# Fitting a nanobody to a glutaredoxin

A phenylalanine sits on a helix of this gammaproteobacterial glutaredoxin, with charged residues nearby and a strand running alongside. That surface was the site for a nanobody of 124 residues. All the structures and binding outcomes here came from calculation, and none was measured.

Target sequence: MNSKTLLLYSGDGCHLCDQAKDIVFQVLPADWRLEEISIRGVPELEARYGVRIPVIAIAGGEEKGWPFTAGQVRKMVGMSEA

Starting nanobody: QVQLQESGGGLVQAGGSLRLSCAASGRTSSIYYMGWFRQAPGKEREFVAAVRMSDGVTYYADSVKGRFTISRDNAKNTVFLQMNSLKPEDTAVYYCAGLASYYGSGGRHYIIYWGKGTQVTVSS

Computed backbone of the complex, before any changes:
Amino acid sequence: MNSKTLLLYSGDGCHLCDQAKDIVFQVLPADWRLEEISIRGVPELEARYGVRIPVIAIAGGEEKGWPFTAGQVRKMVGMSEA
Amino acid sequence: QVQLQESGGGLVQAGGSLRLSCAASGRTSSIYYMGWFRQAPGKEREFVAAVRMSDGVTYYADSVKGRFTISRDNAKNTVFLQMNSLKPEDTAVYYCAGLASYYGSGGRHYIIYWGKGTQVTVSS
Repeated sequence: MNSKTLLLYSGDGCHLCDQAKDIVFQVLPADWRLEEISIRGVPELEARYGVRIPVIAIAGGEEKGWPFTAGQVRKMVGMSEA
Repeated sequence: QVQLQESGGGLVQAGGSLRLSCAASGRTSSIYYMGWFRQAPGKEREFVAAVRMSDGVTYYADSVKGRFTISRDNAKNTVFLQMNSLKPEDTAVYYCAGLASYYGSGGRHYIIYWGKGTQVTVSS
């Protein structure tokens, strides 16, 4: 569960997903990684996230859909480290 | 897999200029963003500027817009931070950072590599 991984749910041609990565670069802590997960071809993910991408998430924790700010993402990863 | 080396720091009077350089080595083709962060004593590290390596789009913290310019060389192995109109508040250790991609279980992953930092001191 606590693997210090931020998930990014994305899809083909998702221009906002590039903007999401811009924000993540600004705030992602040094011992964290970003894992990009395409929802295409995965029915459960398309149903859950299809019109909401980009969605960032922590496994077993908080999700946040677009739009989000660097401050909001920083809080999200900082709250999960405790 | 990626190593970053900063240079160009030093002591400068307020209103002056400095140019920082960051040279990347190793798996440089995997770098998605390169940029600069800074940390003053007793403060949290803060974002300064970044460039997306695929298309050259740049981003700046509000506190440096109009004064700092990030750029990259033709080989895309080195990024530069031109710092103009420097203020004492810009005094910090400046770190180069790179967000690099790689493929692992489950697809594409990204991690951040950090340089060791270079001191910039702006006297009043």

Numbering is sequential along each chain, without antibody conventions. Initially, the nanobody surrounded the target's Phe25, engaged Asp22 on the same helix, and laid CDR3 along the strand at Arg33 to Glu36. Every replacement below was in the nanobody, and each variant was built from and compared with the reference, the best design up to then.

## His109 to Arg, Tyr110 to Gly

This CDR3 pair was predicted to be severely damaging. His109 had rested against the target's Glu35, while Tyr110 touched Lys21 and Leu34 and hydrogen-bonded to Glu36. The variant had no reliable placement, plausibly because glycine removed a ring bridging helix and strand.

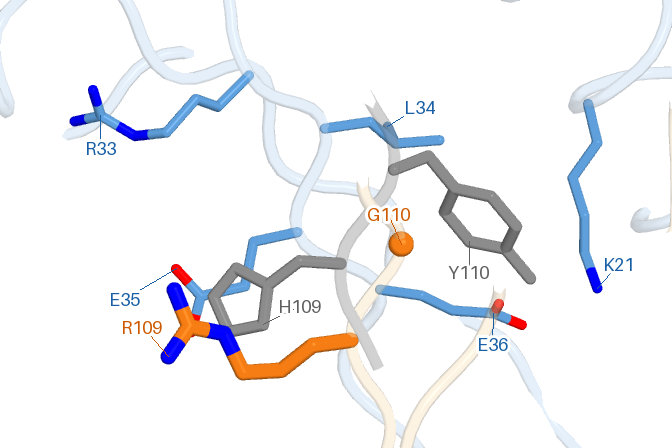
His109 to Arg and Tyr110 to Gly near target Lys21 and Arg33 to Glu36, with old side chains gray, new ones orange and target residues blue. These views use one predicted model apiece and draw its polar contacts as dashes; a bond that most other predictions lack is treated as absent in the text.

## Tyr59 to Lys, Leu99 to Ile

These replacements were predicted to be tolerated, leaving the reference in place. In CDR2, Lys59 exchanged tyrosine's hydrogen bond to the target's Asp22 for a salt bridge. In CDR3, Ile99 kept leucine's contact with Phe25. Nearby gains and losses apparently balanced.

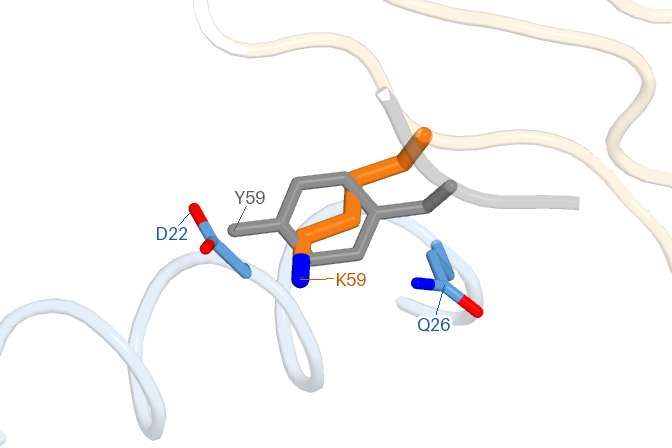
Tyr59 to Lys beside target Asp22 and Gln26.

## Tyr32 to Asp, Tyr110 to Asp

The calculation strongly disfavored this variant and left its position uncertain. Tyr32, in CDR1, had no steady target contact, so suspicion fell on Asp110, which replaced a ring with a negative charge near the target's Glu36.

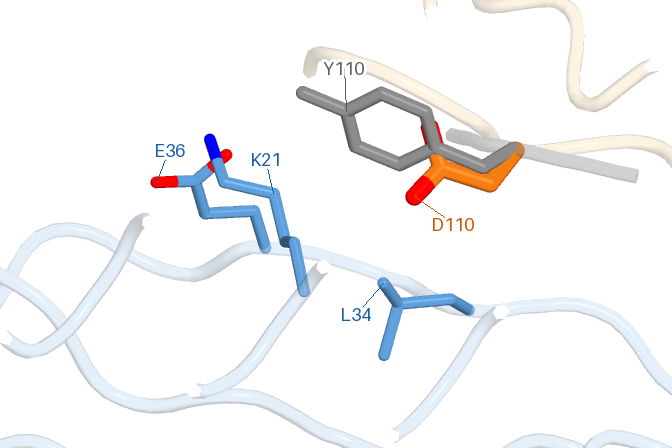
Tyr110 to Asp, overlaid on the reference pose, with target Lys21, Leu34 and Glu36.

## Ala97 to Asn, Leu99 to Trp

The result was a predicted loss. Both original CDR3 residues had lain against the target's Phe25, and no dependable pose emerged. Larger side chains may have crowded that ring.

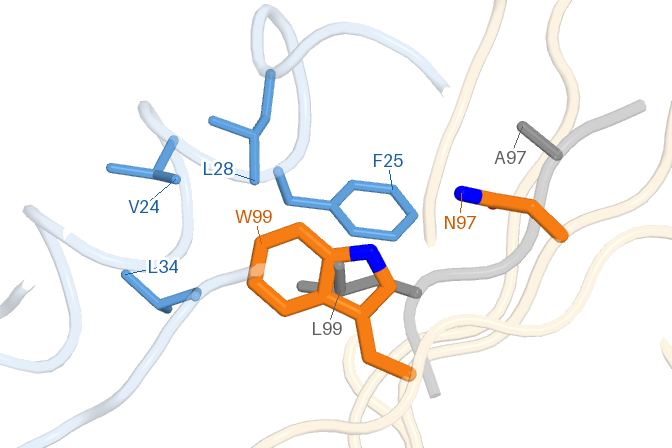
Ala97 to Asn and Leu99 to Trp near target Val24, Phe25, Leu28 and Leu34.

## Gly35 to Gln, Arg108 to Asn

A large predicted loss followed, with no settled binding mode. Gly35, in CDR1, had only grazed the target's Phe25 and may have left little room for glutamine. Arg108, in CDR3, had bonded to Glu36 backbone to backbone, which does not explain any side-chain preference.

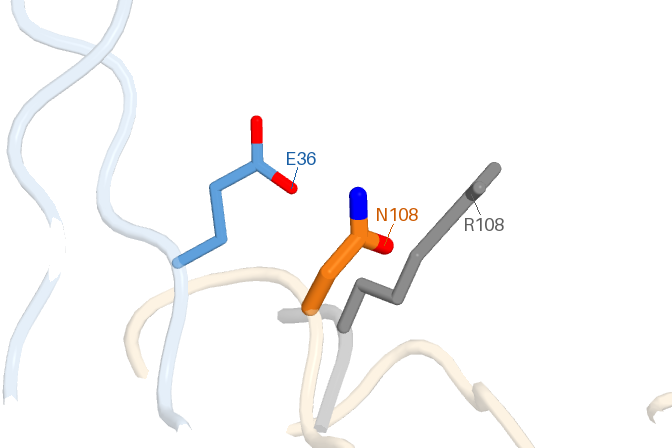
Arg108 to Asn beside target Glu36.

## Tyr102 to Trp, Arg108 to Thr

This pair was heavily disfavored by the calculation. Tryptophan lacked the hydroxyl of CDR3's Tyr102, which had hydrogen-bonded to the target's Arg33, and threonine removed a positive charge near Glu36. Either could have contributed to the uncertain pose.

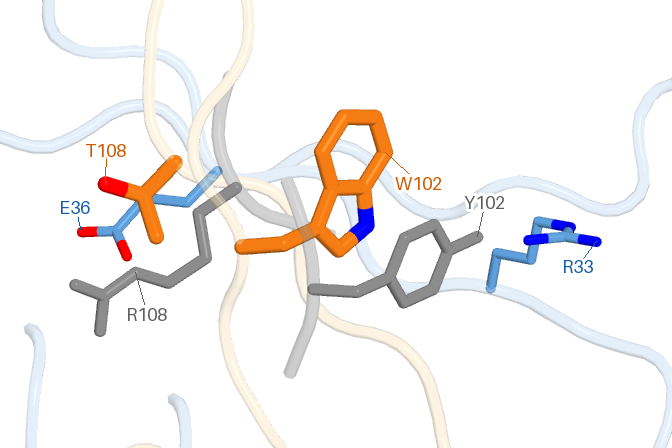
Tyr102 to Trp and Arg108 to Thr with target Arg33 and Glu36.

## Tyr33 to Asp, Tyr110 to Trp

The combination was predicted to be very damaging. The nanobody's Tyr33, in CDR1, had touched the target's Lys21 and Phe25 and hydrogen-bonded to Asp22. Aspartate might repel Asp22, and tryptophan might overfill the space at 110, but the model was too uncertain to say.

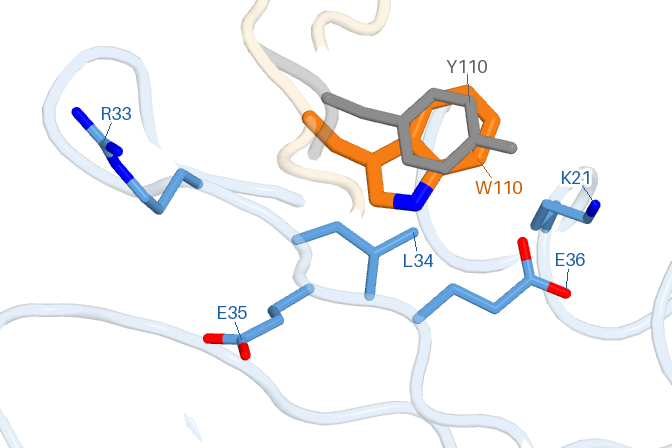
Tyr110 to Trp, superimposed on the reference pose, with target Lys21 and Arg33 to Glu36.

## Leu99 to Gly, Tyr102 to Phe

Here the predicted loss was steep, and the nanobody could not be placed reliably. Glycine removed a side chain covering the target's Phe25 and may have loosened CDR3, while phenylalanine could not offer a hydroxyl to the target's Arg33.

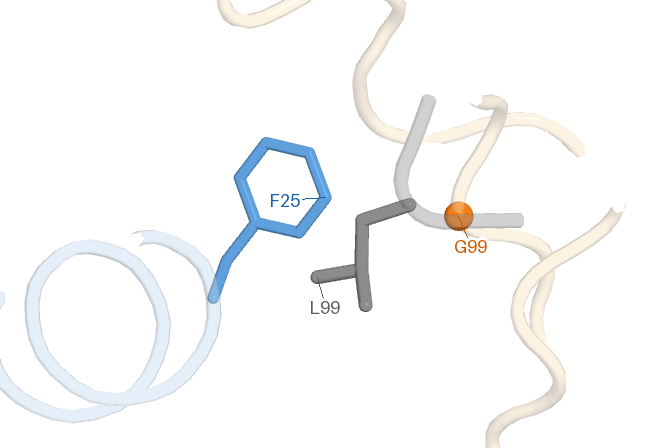
Leu99 to Gly beside target Phe25.

## Gly107 to Asn, His109 to Ile

These CDR3 replacements were predicted to be advantageous and became the reference. Where glycine had made no steady contact, Asn107 hydrogen-bonded to the target's Glu35 and touched Ile37. Ile109 kept the Glu35 contact and added the target's Arg33, although Tyr102 lost its bond there. Fuller coverage of the strand probably outweighed that loss.

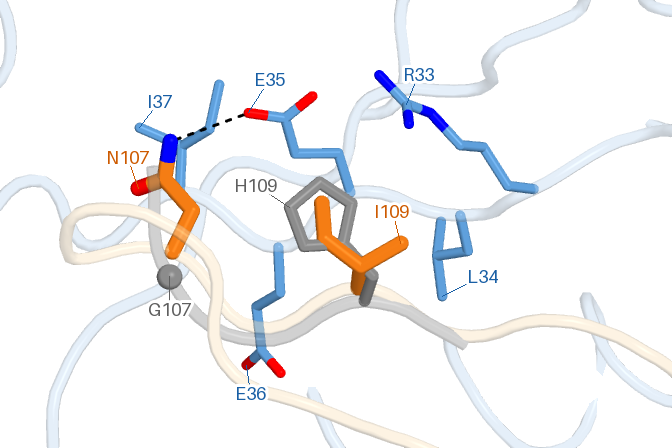
Gly107 to Asn and His109 to Ile along target Arg33 to Ile37.

## Gly35 to Lys, Ile109 to Tyr

The calculation sharply disfavored this variant and found no convincing pose. Lysine brought length and charge close to the target's Phe25, while tyrosine replaced the compact isoleucine resting on the target's Arg33 and Glu35.

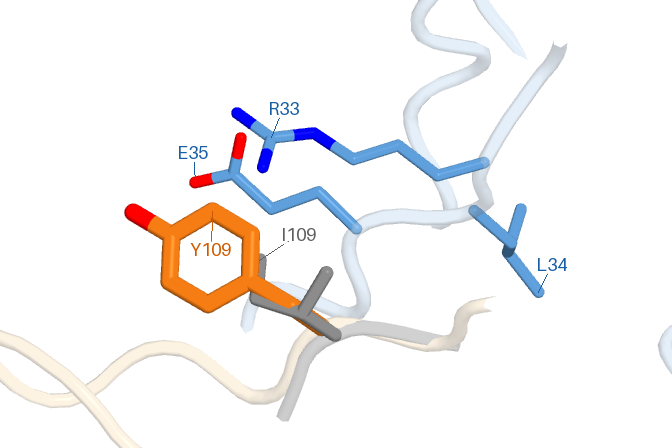
Ile109 to Tyr beside target Arg33, Leu34 and Glu35.

## Gly35 to Phe, Ile109 to Phe

The two phenylalanines gave a large predicted loss and an unresolved pose. Polar, charged and aromatic replacements of Gly35 had now all accompanied losses, suggesting a shortage of space near the target's Phe25, though none was tested alone.

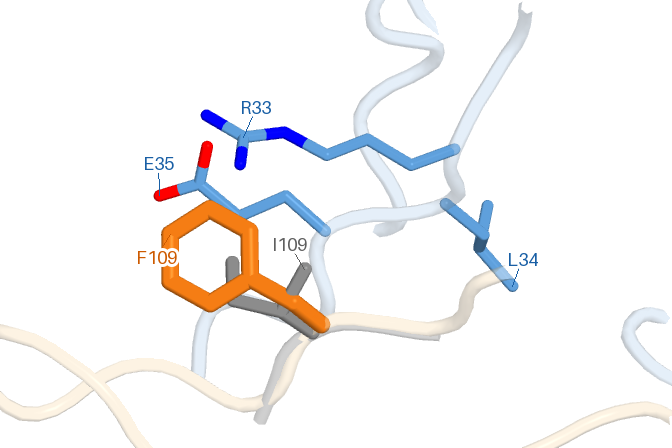
Ile109 to Phe beside target Arg33, Leu34 and Glu35.

## Asn107 to Leu, Tyr110 to Phe

This variant was predicted to be damaging. Leu107 only brushed the target's Glu35 and Glu36. Phe110 retained contact with Lys21 and the backbone bond to Leu34, but lost the hydrogen bond to Glu36. The nanobody's Arg108 also came near the like-charged Lys21. The strand's glutamates seemed to prefer polar partners.

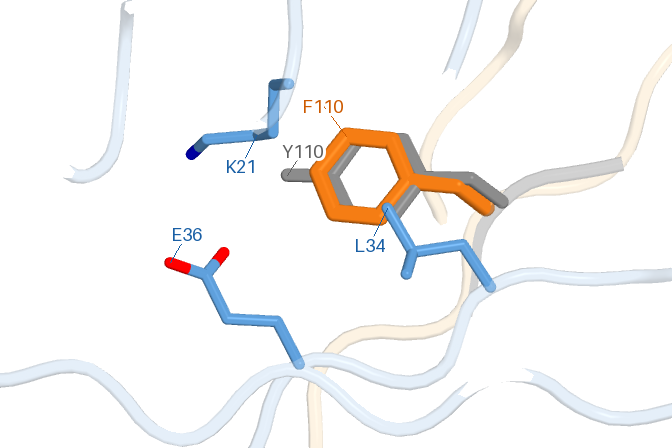
Tyr110 to Phe among target Lys21, Leu34 and Glu36.

## Tyr33 to Phe, Arg52 to Tyr

A major predicted loss resulted, with no trustworthy pose. The replacements removed Tyr33's hydroxyl and the charge of Arg52 in CDR2. Both residues had bonded to the target's Asp22, so that acid may have been left poorly partnered.

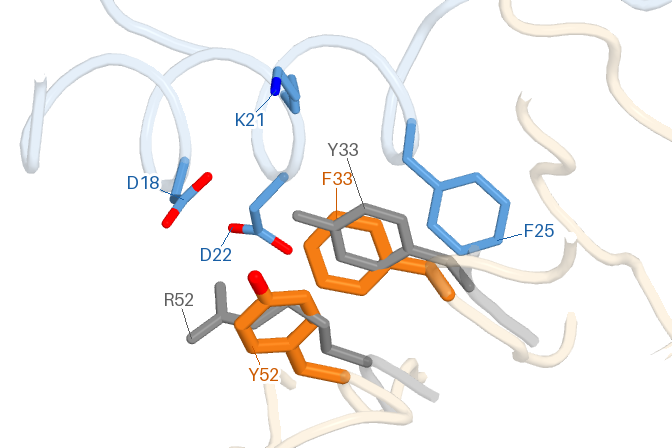
Tyr33 to Phe and Arg52 to Tyr facing target Asp18, Lys21, Asp22 and Phe25.

## Tyr59 to Gln, Tyr110 to Gln

The calculation strongly disfavored both glutamines together and could not settle the complex. Glutamine can hydrogen-bond, but presumably could not reproduce the broad ring contacts of Tyr59 with the target's Asp22, or of Tyr110 with Lys21 and Leu34.

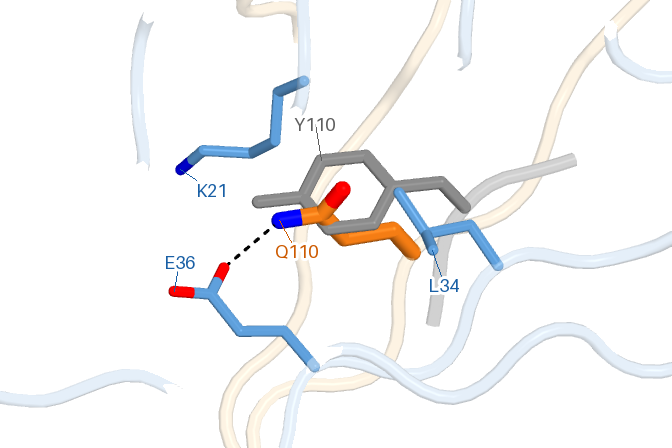
Tyr110 to Gln among target Lys21, Leu34 and Glu36.

## Arg52 to Asn, Tyr110 to Lys

This pair was predicted to be highly damaging, and its placement was unclear. Asparagine could not maintain the salt bridge to the target's Asp22. Lys110 might have suited Glu36, but it sacrificed the ring and put a positive charge near Lys21.

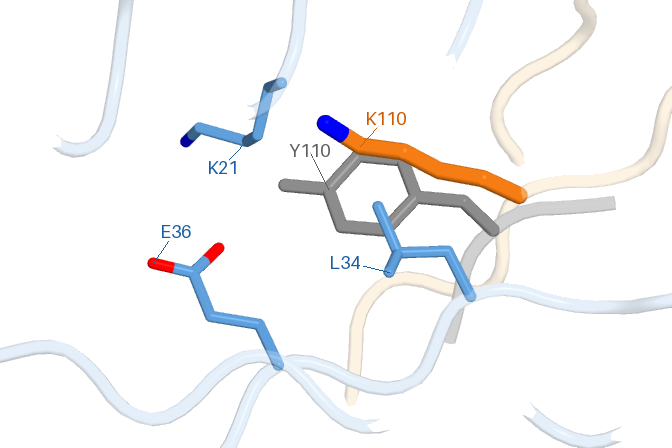
Tyr110 to Lys among target Lys21, Leu34 and Glu36.

## Tyr33 to Arg, Arg108 to Lys

These replacements brought a large predicted gain and became the reference. The nanobody's new Arg33 formed salt bridges with the target's Asp18 and Asp22, bonded to the Asp18 backbone and still touched Phe25. Tyr59 lost one bond to Asp22 but gained another to its backbone, and reached Gln26. Lys108 preserved the backbone bond to Glu36. Better charge pairing on the helix was the likeliest explanation, though the arginine was not tested alone.

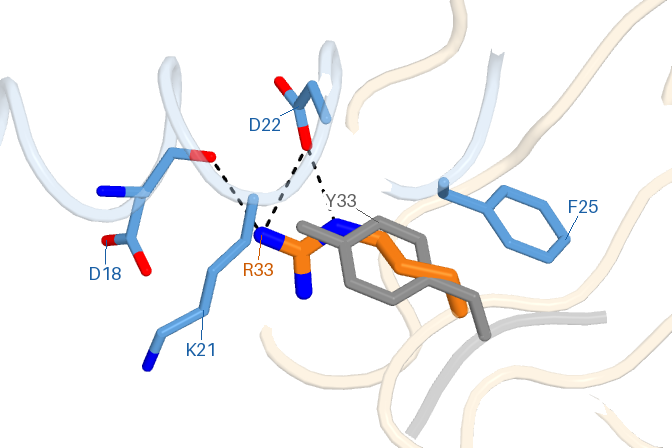
Tyr33 to Arg facing target Asp18, Lys21, Asp22 and Phe25.

## Tyr32 to Asp, Leu99 to Glu

The calculation favored this variant, which became the reference. Asp32, like tyrosine, made no steady target contact. Glu99 still lay against the target's Phe25, presumably through its methylene groups. The nanobody's Arg33 gave up the Asp18 salt bridge and settled against Lys21 and Asp22. These contacts did not clearly explain the gain, but accommodating Asp32 here pointed to Asp110 as the earlier problem.

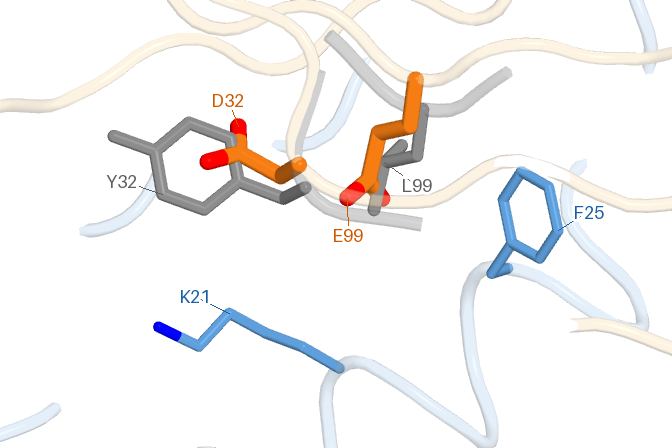
Tyr32 to Asp and Leu99 to Glu near target Lys21 and Phe25.

## Arg33 to Asn, Tyr59 to Ile

The predicted loss was large, with no credible pose, so the reference stood. Asparagine lacked arginine's reach and charge, and isoleucine lacked tyrosine's hydroxyl. Both changes probably weakened the modelled hold on the target's Asp22.

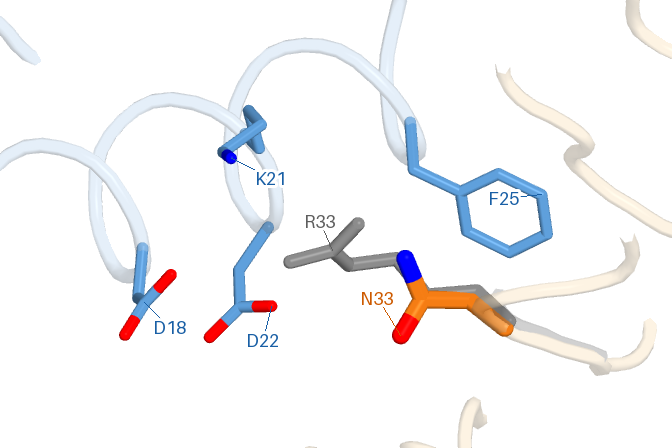
Nanobody Arg33 to Asn, laid over the reference pose, with target Asp18, Lys21, Asp22 and Phe25.

## The final design and the target's preferences

The best design carried Asp32, Arg33, Glu99, Asn107, Lys108 and Ile109. It was strongly favored over the start by the calculation, and its interface was modelled with confidence.

Final nanobody: QVQLQESGGGLVQAGGSLRLSCAASGRTSSIDRMGWFRQAPGKEREFVAAVRMSDGVTYYADSVKGRFTISRDNAKNTVFLQMNSLKPEDTAVYYCAGEASYYGSGNKIYIIYWGKGTQVTVSS

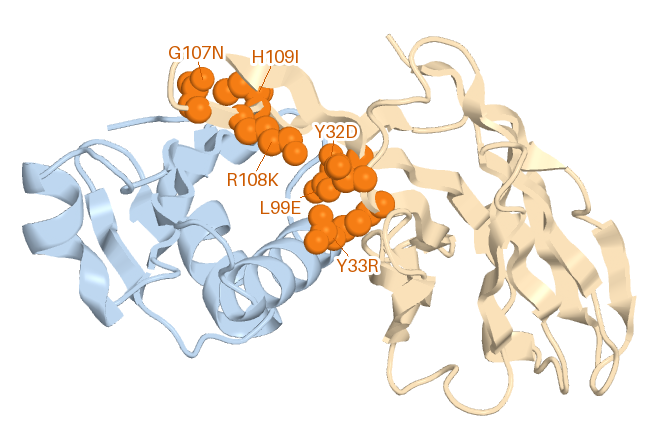
The whole final complex, with the target pale blue, the nanobody pale orange and side chains differing from the start as orange spheres.

On the helix, the predictions favored positive and hydrogen-bonding partners for the target's Asp22, supplied by the nanobody's Arg33, Arg52 and Tyr59, with lysine tolerated at 59. Around the target's Phe25, they favored retaining Phe37, Ala50, Ala97 and Ile112, leaving Gly35 small, and using a medium-sized side chain at 99, which did not have to be hydrophobic.

Along the strand, they favored polar Asn107 for the target's Glu35, a positive residue at 108, compact Ile109, and Tyr110, whose ring and hydroxyl linked Lys21, Leu34 and Glu36. Every variant replacing that tyrosine was disfavored.

Because replacements came in pairs, these preferences remain inferences. The predictions argued against stripping partners from Asp22, crowding Phe25, or giving up the tyrosine between helix and strand.